# Side-chain recognition between a minibinder and a CID domain-containing protein

The target is a CID domain-containing protein from *Caenorhabditis japonica*, possibly a single domain of it.

Target sequence: MLLKSAISAGTDEKRVALFYVMNDVVQKAKMKHADMLIPAFQPAVLTAVGIGRKQDKVKLVMKRCIQIFKSRNVFSPASITAMENLLGAF

Starting minibinder: SEEEVKKAVKEFLVELQNKLNKIIKESLEKGESAEEVIEKMKKAAKKETKEFLEKHKDEEIDKKEVEEWVGLVLKFNTAILELLIESQ

In silico complex, binder last:
Amino acid sequence: MLLKSAISAGTDEKRVALFYVMNDVVQKAKMKHADMLIPAFQPAVLTAVGIGRKQDKVKLVMKRCIQIFKSRNVFSPASITAMENLLGAF
Amino acid sequence: SEEEVKKAVKEFLVELQNKLNKIIKESLEKGESAEEVIEKMKKAAKKETKEFLEKHKDEEIDKKEVEEWVGLVLKFNTAILELLIESQ
């Protein structure tokens, strides 16, 4: 039996899991007061939003993560606005 | 001082993140495989961490904490790489 782990899990589920990994690292960086590192993650998070906004299930997960980023001041307001605009534009 | 060491670690992690992001972009532009890019990232992280720890060997740096952070940065960039490949 030939299995590709990404295919067996489904593309939507794999992308959701990958967003949770990114969110976990970002949250741990915030919890450990690595505030200088958070802005360095921002371009990659925007890339992830641009990819994930195309699938409804992934889009819902990202909306939740961005709301948490906003409520916990994980990213700057400008970064949050960029993420929300990119997600909403699709 | 302890505050200077914490700042140095954070600056190192920022530089590492920027380097790994650059490796992803440049390696995908060259058409390298996911496995090749992952190995490049791991090698770069290992080299940069070794150099950082050696540079600061006379300071009270928590090596285990630095390596945990490097592992997190690698995990983050591996997830980004996999998303990019999935979008192909």
């Amino acid at each position: 039996m030939l299995l590709k782990s990404a295919i067996s899990a489904g593309t939507d589920e794999k992308r959701v899991a990958l967003f949770y990994v990114m969110n976990d690292v970002v949250q741990k960086a915030k919890m450990k007061h690595a505030d200088m590192l958070i802005p360095a993650f921002q371009p990659a998070v925007l890339t992830a939003v641009g990819i994930g906004r195309k699938q409804d299930k992934v889009k819902l997960v990202m909306k939740r993560c961005i709301q948490i980023f906003k409520s916990r001041n994980v990213f700057s307001p400008a970064s949050i606005t960029a993420m929300e605009n990119l997600l909403g534009a699709f | 001082s302890e505050e200077e060491v914490k700042k140095a670690v954070k600056e190192f992690l920022v530089e590492l993140q920027n380097k790994l992001n650059k490796i992803i972009k440049e390696s995908l532009e060259k058409g390298e495989s996911a496995e090749e890019v992952i190995e490049k990232m791991k090698k770069a992280a290992k080299k940069e961490t070794k150099e950082f720890l050696e540079k600061h060997k006379d300071e009270e740096i928590d090596k285990k904490e630095v390596e945990e952070w490097v592992g997190l940065v690698l995990k983050f960039n591996t997830a980004i790489l996999e998303l990019l490949i999935e979008s192909q």

All structures and binding effects described here are computed estimates that only experiments could confirm.

## 1. L72M

With L72M, the binder is predicted to grip the target about as well as before. In binder helix 3, leucine only grazes target V25 and K28, whereas the longer methionine rests against both. The closer contact brings no evident benefit, and the starting design remains the template, the best design so far on which each mutant is built.

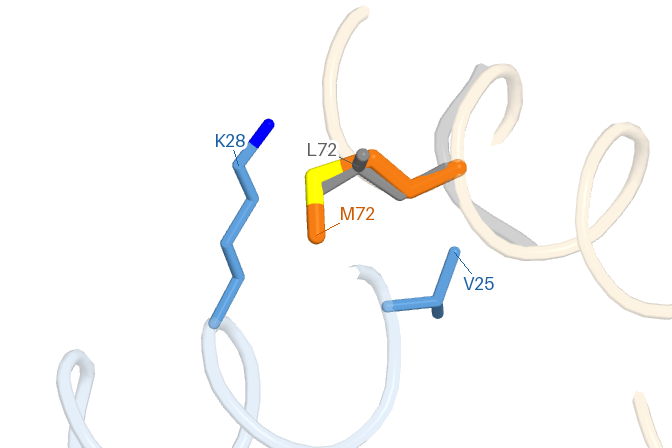
L72M beside target V25 and K28, with the old side chain gray, the new one orange and target residues blue, as in every close-up. These views use one predicted model apiece and draw its polar contacts as dashes; the text follows the consensus of the predictions, so the two can differ.

## 2. N21A

The modeled complex suggests that N21A greatly tightens binding. Neither side chain makes lasting contact with the target from this position in helix 1, so contacts do not explain the gain. Alanine favors a helix more than asparagine does and may stabilize the binder's own fold. This mutant becomes the template.

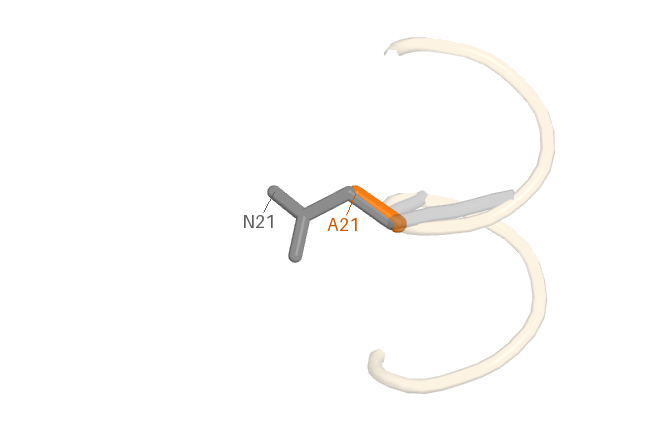
N21A, with no target residue near enough to be drawn.

## 3. N18G + A79F

The N18G + A79F mutant shows far poorer predicted binding. In the template, N18 of helix 1 brushes target A40, and A79 of helix 3 lies against target V21. The mutant cannot be placed reliably on the target, so its contacts are unknown. Glycine could weaken the helix and phenylalanine could crowd the interface, but their effects cannot be separated. Neither is kept.

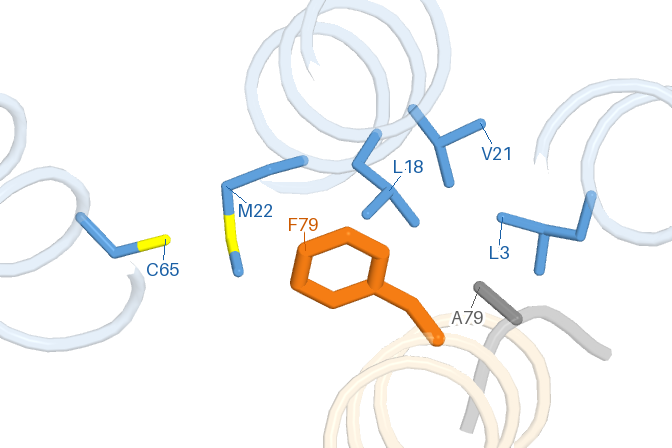
A79F with target L3, L18, V21, M22 and C65.

## 4. E86A

For E86A, the prediction is weaker binding. Near the end of helix 3, glutamate lies against target T11 and K14, while alanine offers only a backbone hydrogen bond to target R15. Removing an acid beside these basic residues probably sacrifices electrostatic attraction, and E86 stays.

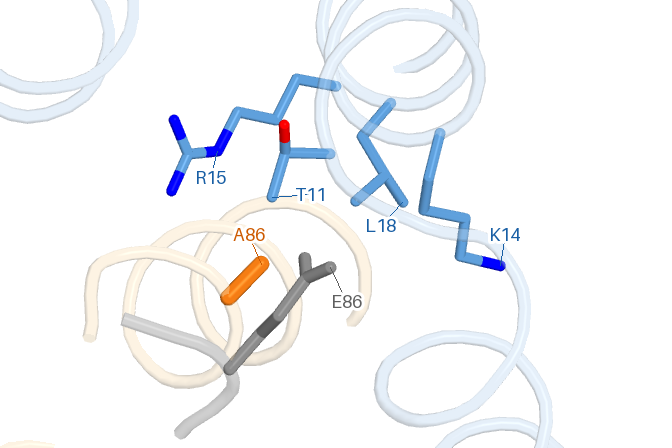
E86A with target T11, K14, R15 and L18.

## 5. L83F

With L83F, the binder is expected to grip the target better. Leucine in helix 3 meets target L18, A48 and I51. Phenylalanine keeps these partners, extends to target R15, F19, G52 and V58, and makes a backbone hydrogen bond to R15. Nearby, binder I80 gains contact with target A48, while binder S87 leaves I51. The ring appears to fill a largely nonpolar pocket more completely, and L83F joins the template.

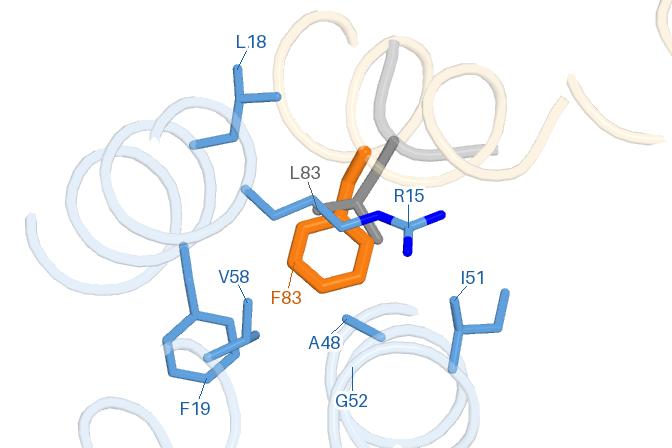
L83F among target R15, L18, F19, A48, I51, G52 and V58.

## 6. E82D

The model suggests that E82D leaves binding essentially unchanged. Both acids touch target L18 from helix 3, so this contact seems not to need glutamate's extra length. The template keeps E82.

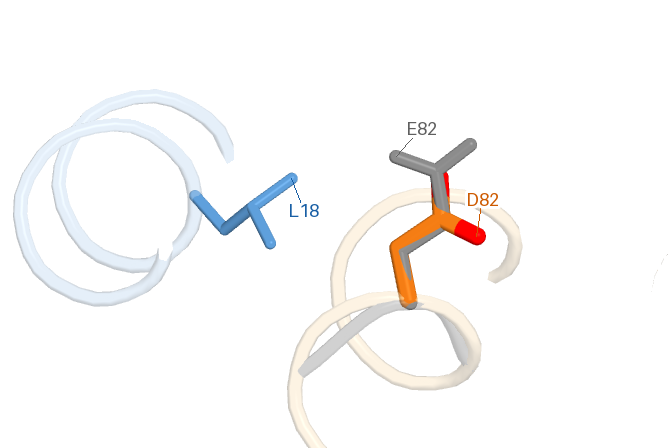
E82D beside target L18.

## 7. I80P

The I80P mutant shows much poorer computed binding. Isoleucine in helix 3 sits against target M22, A44 and A48; proline keeps only A48 and picks up target M62 as the binder repositions. Binder I24 and L28 now reach target T47 and I51, respectively, but the salt bridge from binder E68 to target K32 disappears. Proline lacks the amide hydrogen that a helix needs and probably distorts this central segment. It is not retained.

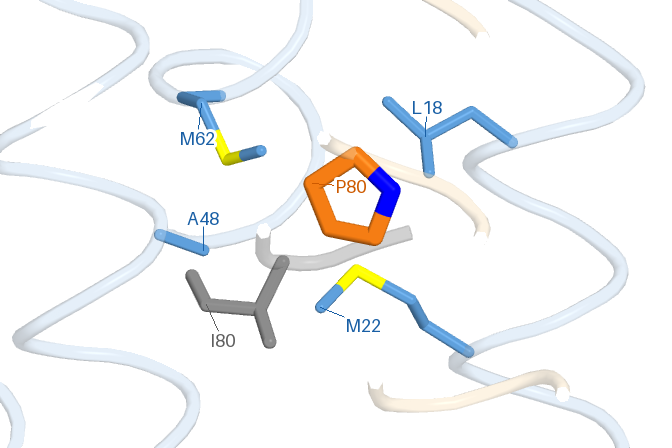
I80P with target L18, M22, A48 and M62, the old binder overlaid on the new pose.

## 8. A79E

For A79E, the forecast is a large loss of binding. Glutamate still touches target V21, as alanine does, but the binder settles differently. Binder K75 and F76 lose target V25, and binder V14 loses target M36, although new contacts form elsewhere. A larger, charged side chain probably fits poorly against this close nonpolar surface, so A79 stays.

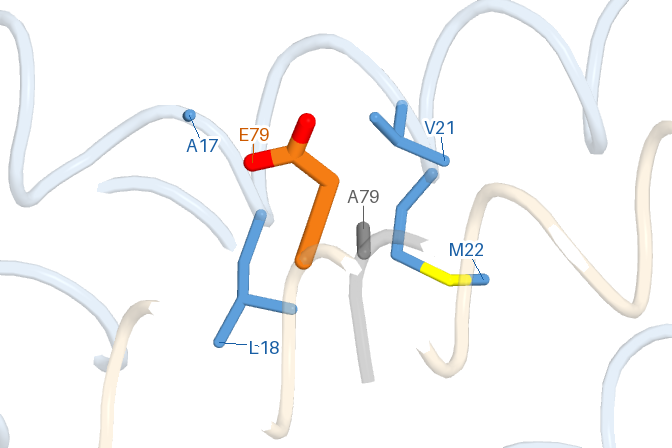
A79E with target A17, L18, V21 and M22.

## 9. K75R

With K75R, the modeled grip is about the same. Both side chains reach from helix 3 to target V21 and V25, and both lie near the positive charge of target K28. Arginine adds a salt bridge to target D24, while the one between binder E68 and target K32 is lost. These changes may offset each other, and the template is unchanged.

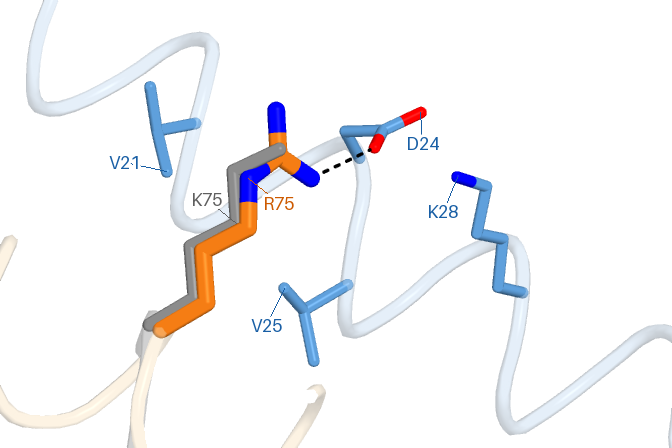
K75R with target V21, D24, V25 and K28.

## 10. L13F + A79F

The modeled complex suggests that L13F + A79F greatly loosens binding. In helix 1, F13 keeps leucine's contact with target L37, while F79 adds target L18 to V21. Other contacts rearrange, with binder V14, Q17 and W69 losing target M36, F41 and A29, respectively. Neither mutation is isolated, and neither is kept. Still, every mutant that enlarges position 79 fares badly, which suggests there is little room there.

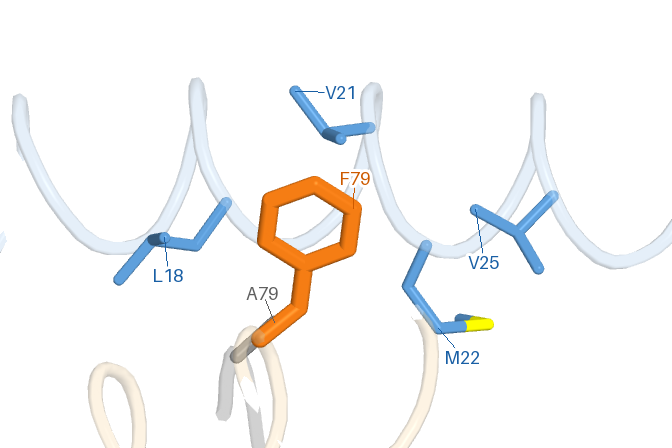
A79F with target L18, V21, M22 and V25.

## 11. E86D

The E86D mutant shows essentially unchanged predicted binding. Glutamate lies along target K14 and R15, whereas aspartate forms a salt bridge with R15. Taken with E86A, this suggests that negative charge matters more here than length. The template retains E86.

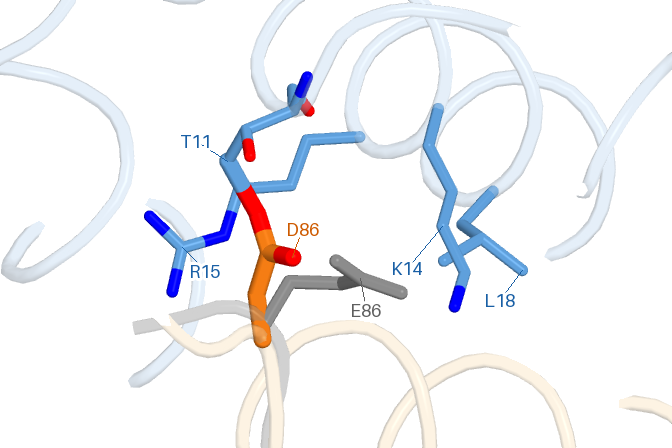
E86D with target T11, K14, R15 and L18.

## 12. I80F + E82Q

For I80F + E82Q, the calculation indicates stronger binding. Phenylalanine keeps isoleucine's contacts with target M22 and A44 and exchanges target A48 for T47. Glutamine touches target L18, as glutamate does. Binder L84 gains a backbone hydrogen bond to target R15, while binder E68 loses its salt bridge to target K32. The ring may cover the nonpolar surface better, but removing the charge at 82 could also contribute. Both mutations enter the template.

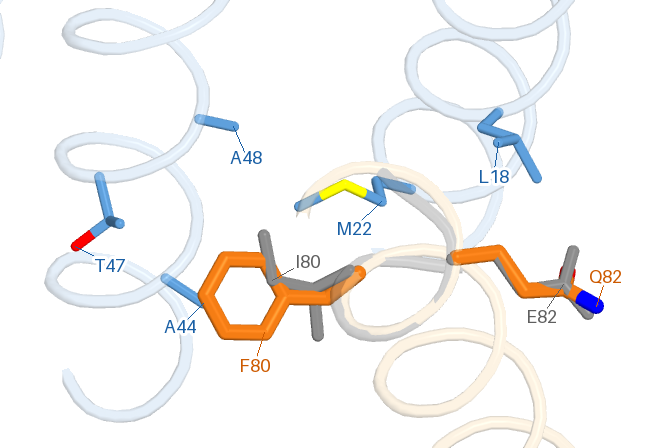
I80F + E82Q with target L18, M22, A44, T47 and A48.

## 13. F83Y

With F83Y, the binder is predicted to hold the target about equally well. Tyrosine preserves most of the pocket contacts, trading nonpolar contact with target G52 and V58 for hydrogen bonds to the backbone of target A48 and G52. Binder L84 loses its bond to target R15, and binder E86 leaves target T11. The new bonds may only repay the cost of burying a hydroxyl, and F83 stays.

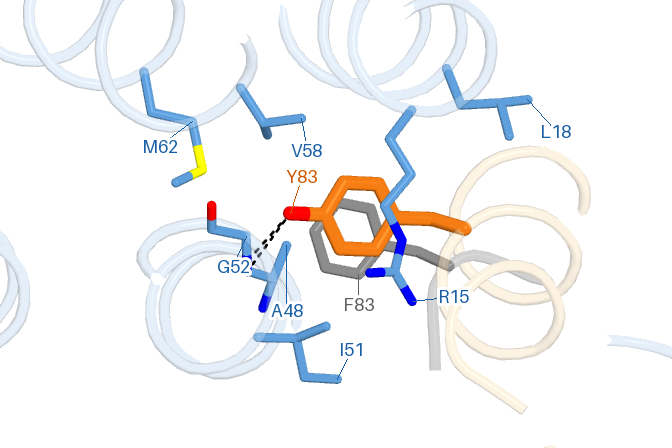
F83Y with target R15, L18, A48, I51, G52, V58 and M62.

## 14. F76N

The model suggests that F76N loosens binding. From helix 3, phenylalanine nestles among target M22, V25, V26, F41, A44 and V45. Asparagine reaches only V25 and F41, probably leaving this hydrophobic hollow underfilled and its own amide without good partners. The template keeps F76.

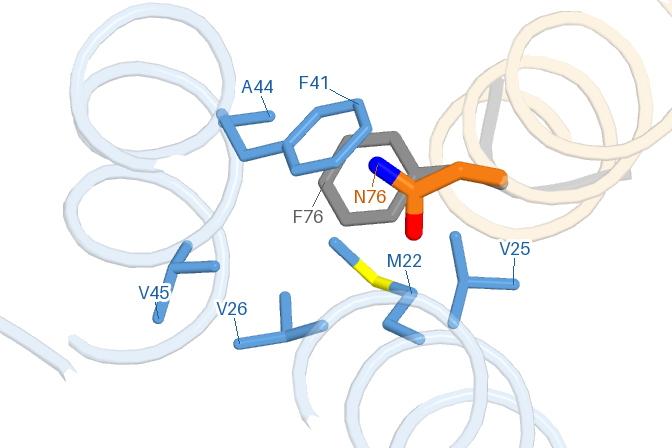
F76N among target M22, V25, V26, F41, A44 and V45.

## 15. Q82R

The Q82R mutant shows about the same computed binding. Arginine maintains glutamine's contact with target L18, and the backbone hydrogen bond from binder L84 to target R15 disappears at no apparent cost. The position seems to tolerate a positive charge, but Q82 remains.

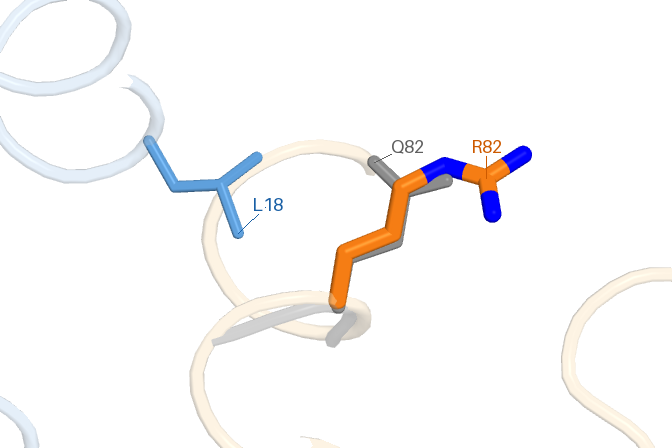
Q82R beside target L18.

## 16. K10R

For K10R, predicted binding scarcely changes. Lysine in helix 1 hydrogen-bonds to the backbone of target H33 and rests on target M36. Arginine bonds to the backbone of target K32 instead, keeps M36 and adds target A34. Either long donor appears to suit this loop and its flanking helix ends, and K10 is retained.

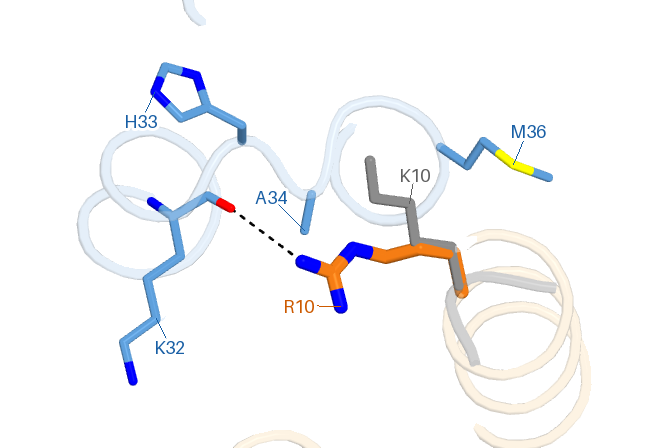
K10R with target K32, H33, A34 and M36.

## 17. Q17W + E86G

With Q17W + E86G, the binder is expected to grip the target less well. Tryptophan in helix 1 meets target A40 and F41, as glutamine does. Glycine only skims target T11 and R15, giving up glutamate's salt bridge to target K14. Binder K10 also loses its bond to target H33, and binder L13 and V14 part from target L37. Losing the acid fits the E86A result, but tryptophan may also displace helix 1. Neither mutation is carried forward.

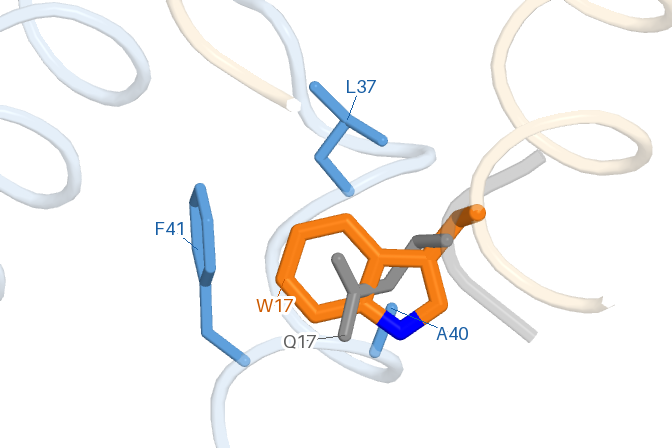
Q17W with target L37, A40 and F41.

## 18. Q82F

The modeled complex suggests that Q82F makes little difference to binding. The ring touches target L18 as glutamine does, finds no new partner, and the bond from binder L84 to target R15 again disappears. This contact seems to ask for no particular chemistry, and Q82 stays.

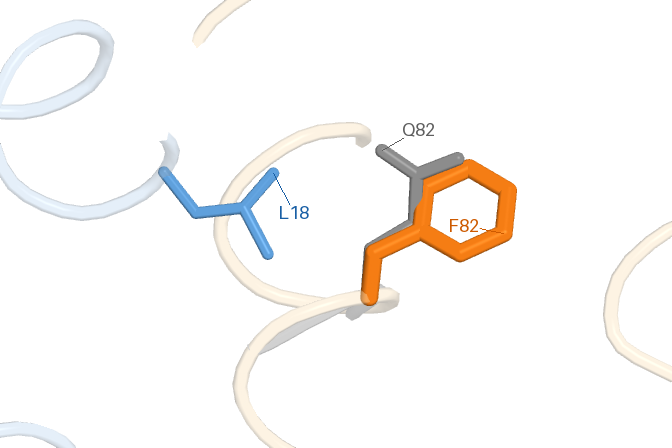
Q82F beside target L18.

## 19. K75F + F80Y

The K75F + F80Y mutant shows largely unchanged predicted binding. F75 keeps lysine's contact with target V21, and Y80 keeps phenylalanine's contacts with target M22, A44 and T47, while binder F76 loses target V26. Both substitutions appear tolerated, although opposing effects could cancel. The template stands.

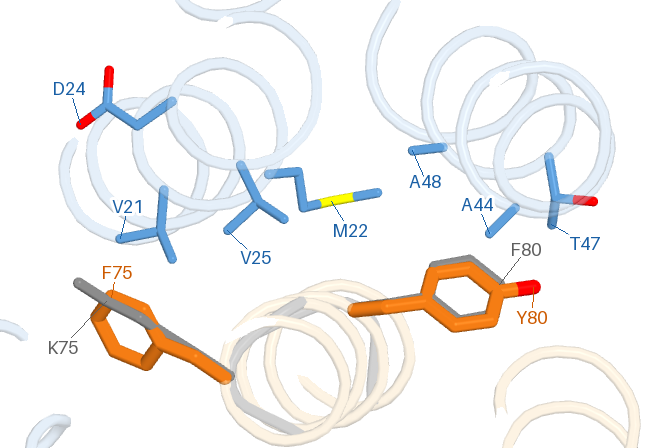
K75F + F80Y with target V21, M22, D24, V25, A44, T47 and A48.

## The final design

The best design is mutant 12, which carries N21A + I80F + E82Q + L83F. It is predicted to bind far better than the starting design, with a confidently modeled interface.

Final sequence: SEEEVKKAVKEFLVELQNKLAKIIKESLEKGESAEEVIEKMKKAAKKETKEFLEKHKDEEIDKKEVEEWVGLVLKFNTAFLQFLIESQ

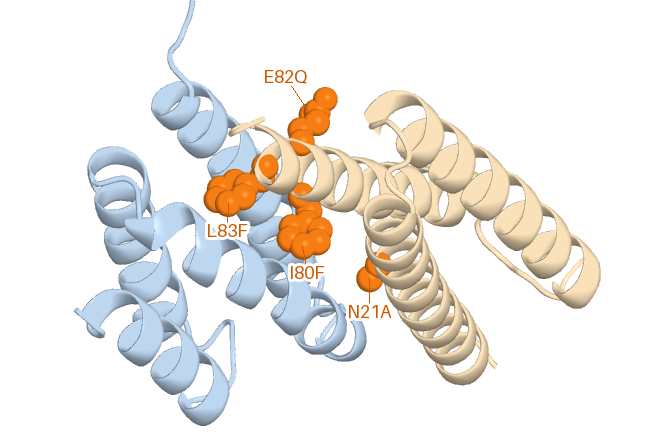
The final complex, with the target pale blue, the binder pale orange and side chains that differ from the start as orange spheres.

## What this target wants from a binder

The predictions favor an intact helix 3 that presents large hydrophobic side chains to the target's helices. Binder F76 fills the hollow around target M22, V25 and F41, and binder F80 covers target M22, A44 and T47. At binder position 83, phenylalanine or tyrosine suits the pocket around target L18, F19 and I51. Between these anchors, the models prefer a small residue at 79, facing target V21. Beyond them, they prefer an acid at 86, beside target K14 and R15.

Binder W69, L13, V14 and Q17 extend the modeled interface across the target's surface from A29 to F41, though none is tested alone. Lysine or arginine at binder position 10 supplies a hydrogen bond to the target backbone. Alanine at binder position 21 is strongly favored over asparagine despite making no steady target contact. Binder positions 72, 75 and especially 82 accept the substitutions tried, and extra contacts there bring no predicted gain by themselves.

The predictions argue against proline at 80, bulk or charge at 79, a small polar residue at 76 and loss of the acid at 86.